Researcher: The surface to cover is on RhaS, an HTH-type transcriptional activator from Marinomonas spartinae. It is a patch of helices and loops where greasy side chains sit beside positively charged ones. The binder is a nanobody of 118 residues, and both chains are numbered straight along the sequences given here.
Target: MGEGSVRVNQVPAVLTLPPVWQVSQVMSQTIMLVKRYIEENYRESINLDSLGGLVGLTRYSLAKQFRQQVGVSPYQYVCLVRIKNAQSLMKQGERPTDIASAVGFFDQSHLAKHFKRLCGVTPSQYREQFCKHV
Starting nanobody: QVQLVETGGGLVQAGGSLRLSCATSGFNVEFYIGGWYRQAPGKERELVASIAVLGTTNYADSVKGRFTISRDNAKNTISLEMNSLKPDDTAVYYCNIEDFMDPGDQNWGQGTQVTVSS

Predicted complex (target, then binder):
Amino acid sequence: MGEGSVRVNQVPAVLTLPPVWQVSQVMSQTIMLVKRYIEENYRESINLDSLGGLVGLTRYSLAKQFRQQVGVSPYQYVCLVRIKNAQSLMKQGERPTDIASAVGFFDQSHLAKHFKRLCGVTPSQYREQFCKHV
Amino acid sequence: QVQLVETGGGLVQAGGSLRLSCATSGFNVEFYIGGWYRQAPGKERELVASIAVLGTTNYADSVKGRFTISRDNAKNTISLEMNSLKPDDTAVYYCNIEDFMDPGDQNWGQGTQVTVSS
């Protein structure tokens, strides 16, 4: 009998939503697998045809579904993962020139461009401000 | 498609505080550069504060230590907390988002008036 007296205002609204309402916001198994693959393999060259092949989608269908469910394109997500890991390596004391290849960018210029776009500062500024070398 | 709506402007006395909020729709704010700009009468629009996709914030020198930009991904909002307001802060404040892959592809709100009386 005690279980039937649950106070409604103690349950977060998100937890009481029916599964049907959450289906459009829930990441499909297909896109979860691709996202995880990117997170585990970002250091290597990644192309959409290979990613599509992993899950039975064309490159175009994969890109569309990934953007709809994740919020960015697969290539944008690879960039984001690479730059997040570049930040971590900088905090460990790695030089920017060594970091580019370690996280899968072609060279330091390519890393610096995306780093500035995603972080709002250059790699050198980030090291000065956040990596305790100053 | 993409829409930005600013709220929280108004009249406040010098030394006071306001919180501006930018409600965004049609995208995940988590993946965009967020910004607040202001334009006083007869002056050019200037950057006040920005927040990068990966969280680094930047401020105009004139507002450092007084203003704080933040992003709430759950509410899909960008906010500007303004403390120790001065008459020189009087302006129309605009919310802005920018795609990090396409610099210059910016979306703007309609603006909200902030007036600081002495």
What holds the two together?

Modeller: All three binding loops take part. In CDR1, Phe31 lies against the target's Val70, Gly71, Val72 and Leu80. In CDR2, Ala52 touches the target's Cys119, Val53 and Leu54 form backbone-to-backbone hydrogen bonds with its Leu118, and Thr56 hydrogen-bonds to the backbone of its Cys119. In CDR3, Phe100 covers the target's Gln76, Arg117 and Leu118, with Met101 beside it on Gln76. The structures and the binding effects are all computed estimates, and only experiments could confirm them.

Researcher: Take a mutant with two swaps, Ala52 to Gly and Phe100 to Glu. Ala52 touches the target's Cys119, and Phe100 covers its Gln76, Arg117 and Leu118. What happens?

Modeller: This mutant is expected to be a weaker binder, so the starting design stays the best design so far. The model settles on no trustworthy placement, which leaves no new contacts to read. A charged glutamate probably suits greasy Leu118 poorly, but the two swaps can't be separated.

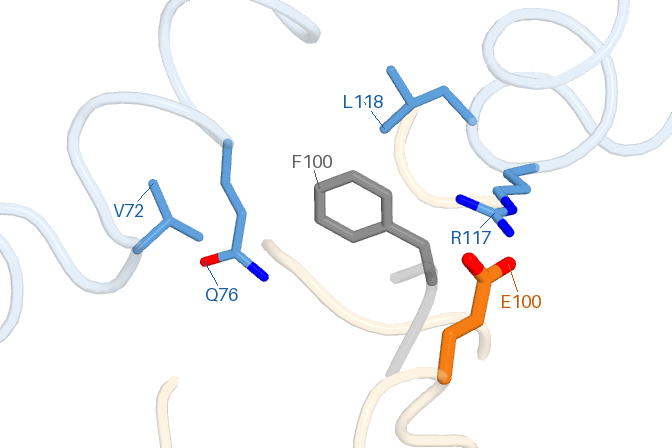
Phe100 to Glu, laid onto the earlier design's pose, near the target's Val72, Gln76, Arg117 and Leu118, with the old side chain gray, the new one orange and the target blue. In every panel, a dashed line is a polar contact in that particular model; the discussion ignores those that don't recur across predictions.

Researcher: Next, Asn28 to Ser in CDR1. Asn28 only grazes the target's Val70 and Gly71. Does a smaller polar residue matter there?

Modeller: The predicted effect is close to neutral, and the swap is not carried forward. Ser28 has no lasting contact with the target, while the binder's Leu54 picks up the target's Gln87. With so little contact at the start, there is probably little to lose.

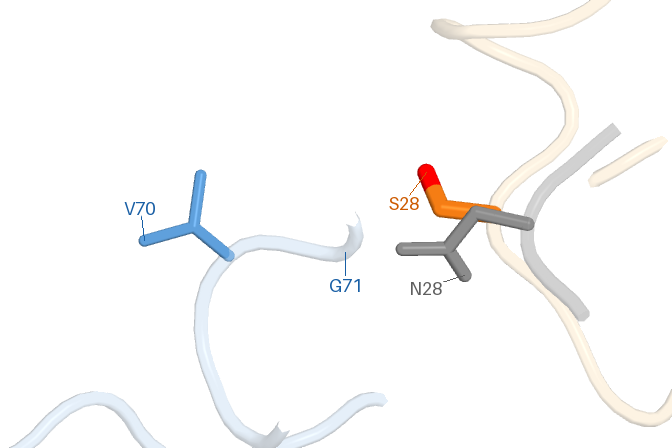
Asn28 to Ser, beside the target's Val70 and Gly71.

Researcher: Back to position 100, with Phe100 to Trp alone. Phe100 lies on the target's Gln76, Arg117 and Leu118. What does the larger ring do?

Modeller: It is predicted to boost binding, and this mutant becomes the best design so far. Trp100 keeps all of those contacts and adds the target's Cys79, and Leu54 reaches Gln87. The likely reason is the broader aromatic surface, which can cover more of this mixed patch.

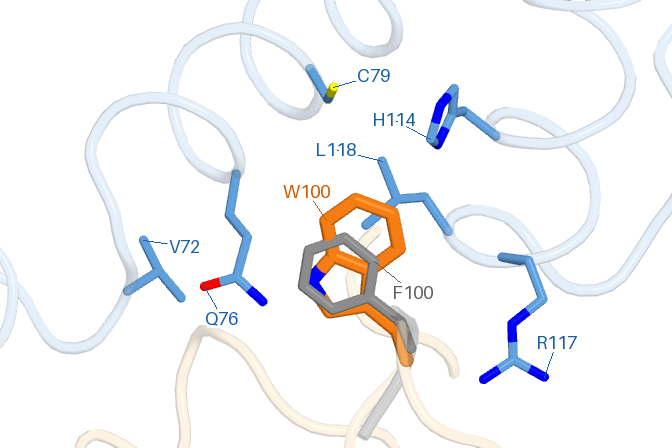
Phe100 to Trp, with the target's Val72, Gln76, Cys79, His114, Arg117 and Leu118.

Researcher: Now two swaps side by side in CDR3, Trp100 to Phe and Met101 to Phe. Trp100 touches the target's Gln76, Cys79, Arg117 and Leu118, and Met101 touches its Tyr75 and Gln76.

Modeller: Together they are predicted to destabilize the complex, so Trp100 and Met101 stay. Phe100 is left with only the target's Leu118, and Phe101 with only Gln76. Asn28 also loses a hydrogen bond to the backbone of the target's Val70. The smaller ring at 100 may cover less, though the pair doesn't show which swap costs more.

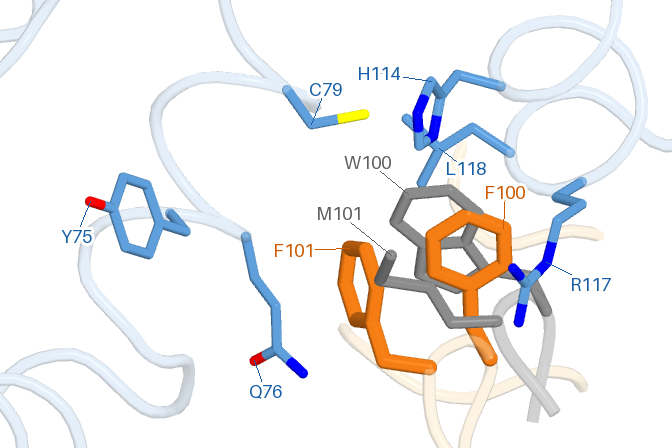
Trp100 to Phe and Met101 to Phe, with the target's Tyr75, Gln76, Cys79, His114, Arg117 and Leu118.

Researcher: What about Phe31 to Val with Thr56 to Met? Phe31 sits against the target's Val70, Gly71, Val72, Tyr77 and Leu80. Thr56 hydrogen-bonds to the backbone of Cys119 and touches Phe130, both on the target.

Modeller: This mutant is expected to be a far weaker binder, and neither swap is kept. No reliable placement comes out of the model, so the new contacts are unknown. Valine is smaller than phenylalanine, and methionine can't replace threonine's hydroxyl; either loss could contribute.

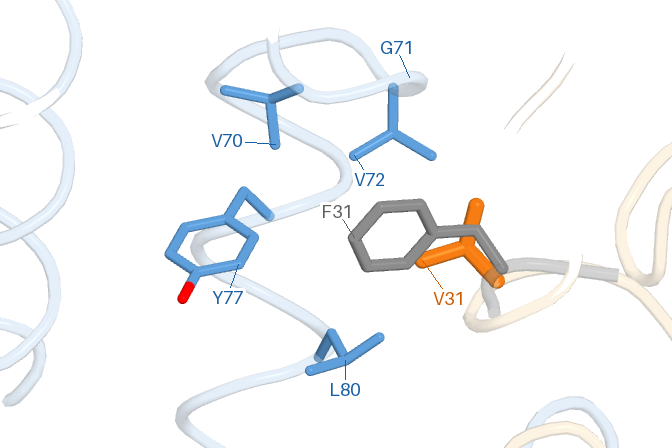
Phe31 to Val, laid onto the earlier design's pose, near the target's Val70, Gly71, Val72, Tyr77 and Leu80.

Researcher: In CDR2, consider Ala52 to Tyr. The small alanine touches only the target's Cys119. Is there a use for a large ring?

Modeller: The swap is expected to enhance affinity, and it joins Trp100 in the best design so far. Tyr52 spreads over the target's Leu118, Cys119 and Gly120, and Thr56 now touches Cys119 as well. Asn28 gives up its hydrogen bond to Val70's backbone, yet the balance is favorable, probably because the ring covers surface that alanine is too small to reach.

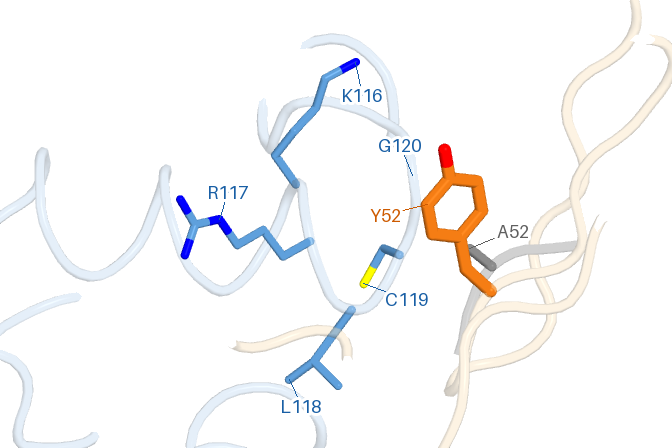
Ala52 to Tyr, with the target's Lys116, Arg117, Leu118, Cys119 and Gly120.

Researcher: Phe31 again, this time to Pro and with nothing else changed. The phenylalanine rests on the target's Val70, Gly71, Val72 and Leu80.

Modeller: The predicted effect is strongly negative, so Phe31 remains. Once more the model offers no dependable placement, and the contacts can't be compared. Proline has no aromatic ring and is stiff, which probably makes it a poor stand-in on this greasy patch.

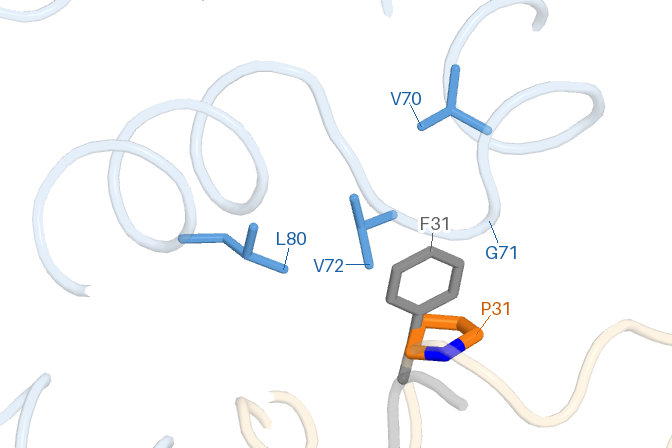
Phe31 to Pro, near the target's Val70, Gly71, Val72 and Leu80.

Researcher: And Tyr52 to Thr? Tyr52 now covers the target's Leu118, Cys119 and Gly120. Can a small side chain with a hydroxyl do the same work?

Modeller: It is predicted to diminish binding sharply, and Tyr52 stays. Thr52 does gain a hydrogen bond to the backbone of the target's Leu118 and still touches Cys119, and the binder's Tyr32 hydrogen-bonds to the target's Arg67. But Leu54 loses Ile83, and Thr56 loses Cys119 and Phe130 as packing partners. The new hydrogen bonds apparently don't make up for the missing aromatic surface.

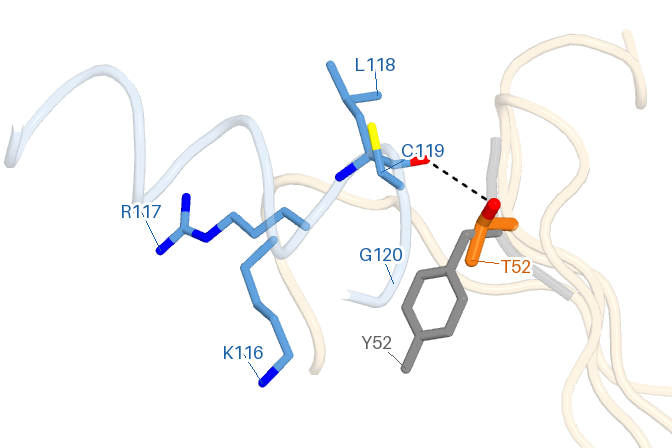
Tyr52 to Thr, with the target's Lys116, Arg117, Leu118, Cys119 and Gly120.

Researcher: Next come Leu54 to Phe and Gly104 to Ser. Leu54 touches the target's Leu80, Ile83, Lys84, Gln87, Leu118 and Cys119, and shares a backbone-to-backbone hydrogen bond with Leu118. Gly104 touches nothing on the target.

Modeller: The pair is predicted to stabilize the complex, and both swaps are carried forward. Phe54 keeps the backbone bond and all those neighbors except Cys119, while Ser104 still makes no contact. Elsewhere, Glu98 forms a salt bridge with the target's Arg117, Asp99's backbone hydrogen-bonds to that same arginine, and Trp100 touches Leu80. Added aromatic surface at 54 may help, but the swaps aren't tested apart.

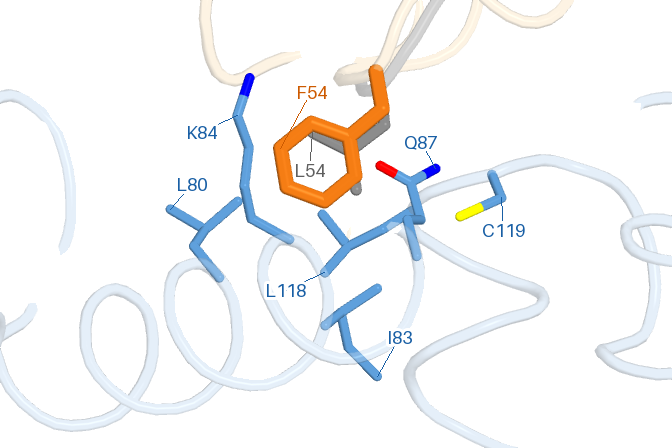
Leu54 to Phe, with the target's Leu80, Ile83, Lys84, Gln87, Leu118 and Cys119.

Researcher: Glu30 to Arg and Asn58 to His: neither old residue has a lasting contact with the target. Does the pair bring anything?

Modeller: Little overall; predicted binding is about level with the best design so far, which stays unchanged. Arg30 finds no partner. His58 packs against the target's Gly120 and hydrogen-bonds to its backbone, but Trp100 loses its contact with Arg117. Those changes may offset each other.

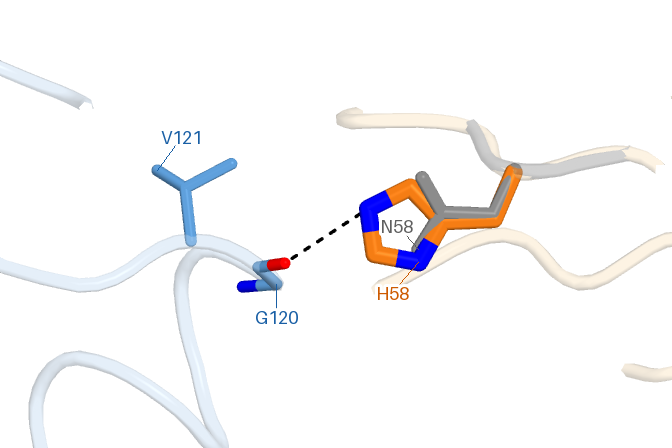
Asn58 to His, with the old binder laid onto the new pose, near the target's Gly120 and Val121.

Researcher: Then try Asn58 to His with a different partner, Tyr32 to Val. Tyr32 only brushes the target's Arg67, and Asn58 is still without a contact.

Modeller: This mutant is expected to be a stronger binder, and it becomes the best design so far, with Val32 and His58. His58 again hydrogen-bonds to the backbone of the target's Gly120. Val32 makes no lasting contact, and Trp100 lets go of Leu80. The extra hydrogen bond is a plausible help, but the same histidine brings no gain beside Arg30, so the credit stays open.

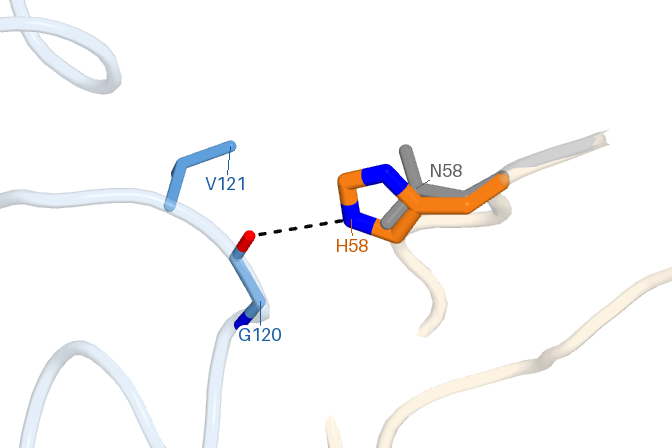
Asn58 to His, with the old binder laid onto the new pose, near the target's Gly120 and Val121.

Researcher: If phenylalanine fits at 54, what about Phe54 to Trp, together with Asp105 to Ser? Phe54 touches the target's Leu80, Ile83, Lys84, Gln87, Leu118 and Cys119, with the backbone bond to Leu118. Asp105 forms a salt bridge with the target's Arg67.

Modeller: The complex is predicted to be strongly destabilized, and both swaps are dropped. Trp54 keeps the side-chain neighbors but loses the backbone bond. Ser105 has no charge to offer Arg67, so the salt bridge goes too. Tyr52 gains Arg117 and Trp100 gains Leu80, while Met101 loses Cys79. Either main loss could matter, and the pair doesn't say which dominates.

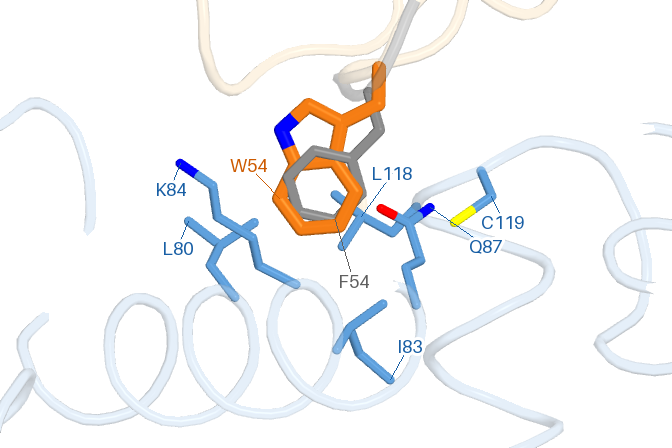
Phe54 to Trp, with the target's Leu80, Ile83, Lys84, Gln87, Leu118 and Cys119.

Researcher: A gentler swap is Asp99 to Glu, which keeps the charge. Asp99 has a salt bridge with the target's Arg67, a hydrogen bond to its Gln76, and a backbone hydrogen bond to its Arg117.

Modeller: Even so, it is expected to reduce affinity, and Asp99 stays. Glu99 keeps every one of those contacts, and Thr56 and Trp100 even gain Cys119 and Leu80. The contacts don't explain the drop. Glutamate's longer side chain may fit less well, but that is only a guess.

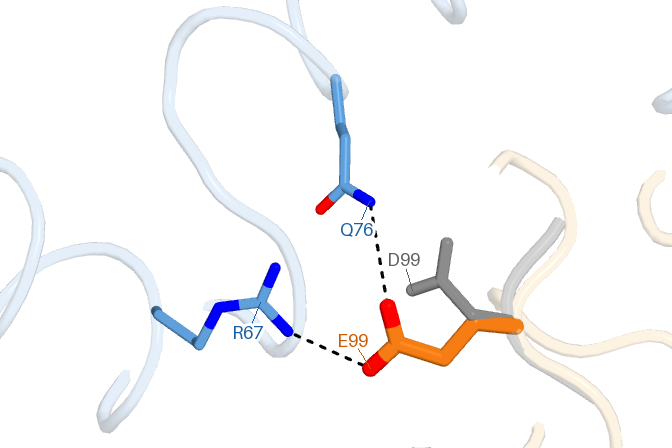
Asp99 to Glu, with the target's Arg67 and Gln76.

Researcher: And a charge at 54, with Phe54 to Lys alone? The phenylalanine still covers the target's Leu80, Ile83, Lys84, Gln87, Leu118 and Cys119.

Modeller: The predicted effect is strongly negative, so Phe54 remains. Lys54 keeps the backbone bond to Leu118 and touches Leu118 and Cys119, but it loses Leu80, Ile83, Lys84 and Gln87. Trp100's new contact with Leu80 doesn't rescue it. A positive charge is likely a poor match for greasy neighbors and the target's own Lys84.

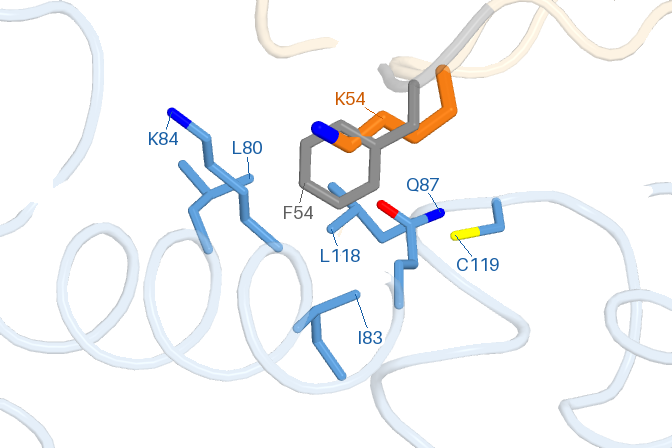
Phe54 to Lys, with the target's Leu80, Ile83, Lys84, Gln87, Leu118 and Cys119.

Researcher: Position 31 once more, with Phe31 to His and Asp102 to Glu. Phe31 sits on the target's Val70, Gly71, Val72, Tyr77 and Leu80, while Asp102 just grazes its Arg117.

Modeller: Expect a far weaker binder; neither swap is adopted. His31 holds on to only Val72 and Leu80, and Glu102 still just grazes Arg117. Phe54 loses Cys119, though Thr56 gains it and Trp100 gains Leu80. Histidine is aromatic but more polar, which may suit this greasy patch less, with some doubt because Asp102 changes too.

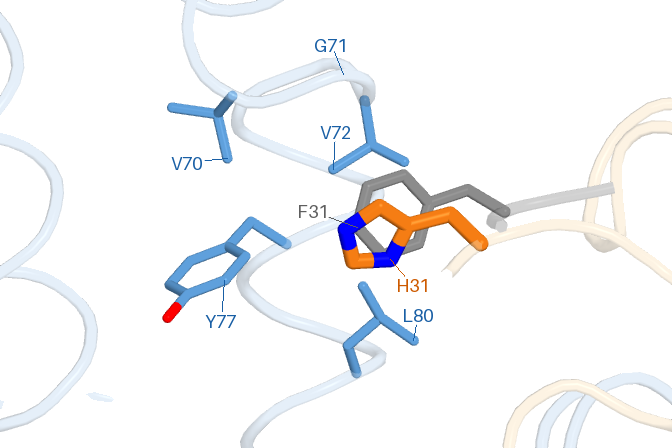
Phe31 to His, with the target's Val70, Gly71, Val72, Tyr77 and Leu80.

Researcher: Finally, Phe54 to Leu with Glu98 to Asp. Phe54 has the same neighbors as before, and Glu98 forms a salt bridge with the target's Arg117.

Modeller: This mutant is predicted to bind much more weakly, and the best design so far stands. Leu54 keeps all of Phe54's contacts, including the backbone bond. Asp98 loses the salt bridge, perhaps because its side chain is shorter. The backbone hydrogen bonds from Asp99 and Trp100 to Arg117 vanish, as does His58's bond to Gly120, while Thr56 gains Cys119. The two swaps remain entangled.

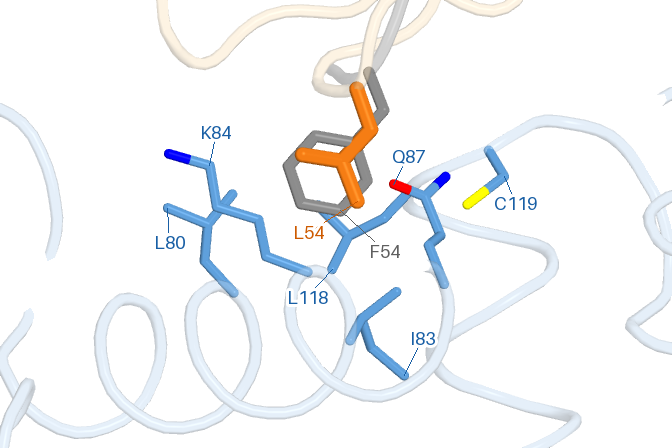
Phe54 to Leu, with the target's Leu80, Ile83, Lys84, Gln87, Leu118 and Cys119.

Researcher: Which design comes out on top overall?

Modeller: The one with Val32, Tyr52, Phe54, His58, Trp100 and Ser104. It is expected to be a far stronger binder than the starting nanobody.
Final nanobody: QVQLVETGGGLVQAGGSLRLSCATSGFNVEFVIGGWYRQAPGKERELVASIYVFGTTHYADSVKGRFTISRDNAKNTISLEMNSLKPDDTAVYYCNIEDWMDPSDQNWGQGTQVTVSS

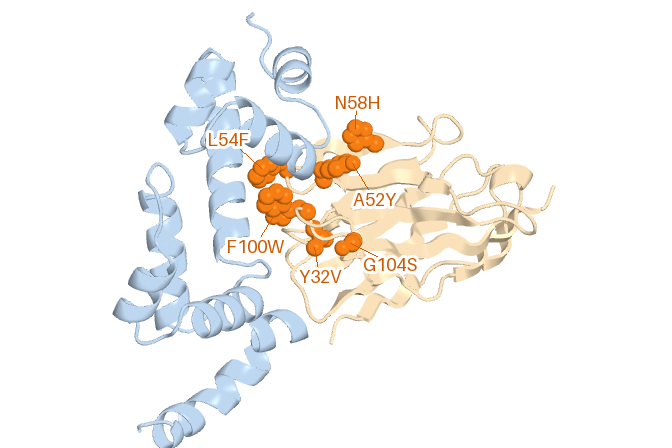
The whole final complex, with the target pale blue, the binder pale orange and the side chains that differ from the start shown as orange spheres.

Researcher: So what does this target want from a binder?

Modeller: The predictions favor large aromatic side chains over its greasy patches. Position 31 calls for phenylalanine: proline alone is strongly unfavorable, and valine and histidine fare badly too, though each comes with a second swap. Position 52 favors tyrosine over alanine, and threonine is much worse. At 100, tryptophan beats phenylalanine. At 54, phenylalanine arrives in a favorable pair, and lysine alone is clearly one to avoid; tryptophan and leucine look poor only in pairs.

The target's arginines favor acids opposite them. Asp99 and Asp105 pair with Arg67, and Glu98 with Arg117. At 99, aspartate is preferred even to glutamate. Keeping Glu98 and Asp105 is sensible but less certain, because each is changed only alongside position 54.

Polar side chains suit the exposed backbone: Thr56 at Cys119 and His58 at Gly120, although neither has its value isolated. Asn28 can bond to Val70's backbone, but an early swap to serine there changes little. What to avoid, then, is shrinking or charging the aromatic positions, or giving up the acids that face the arginines.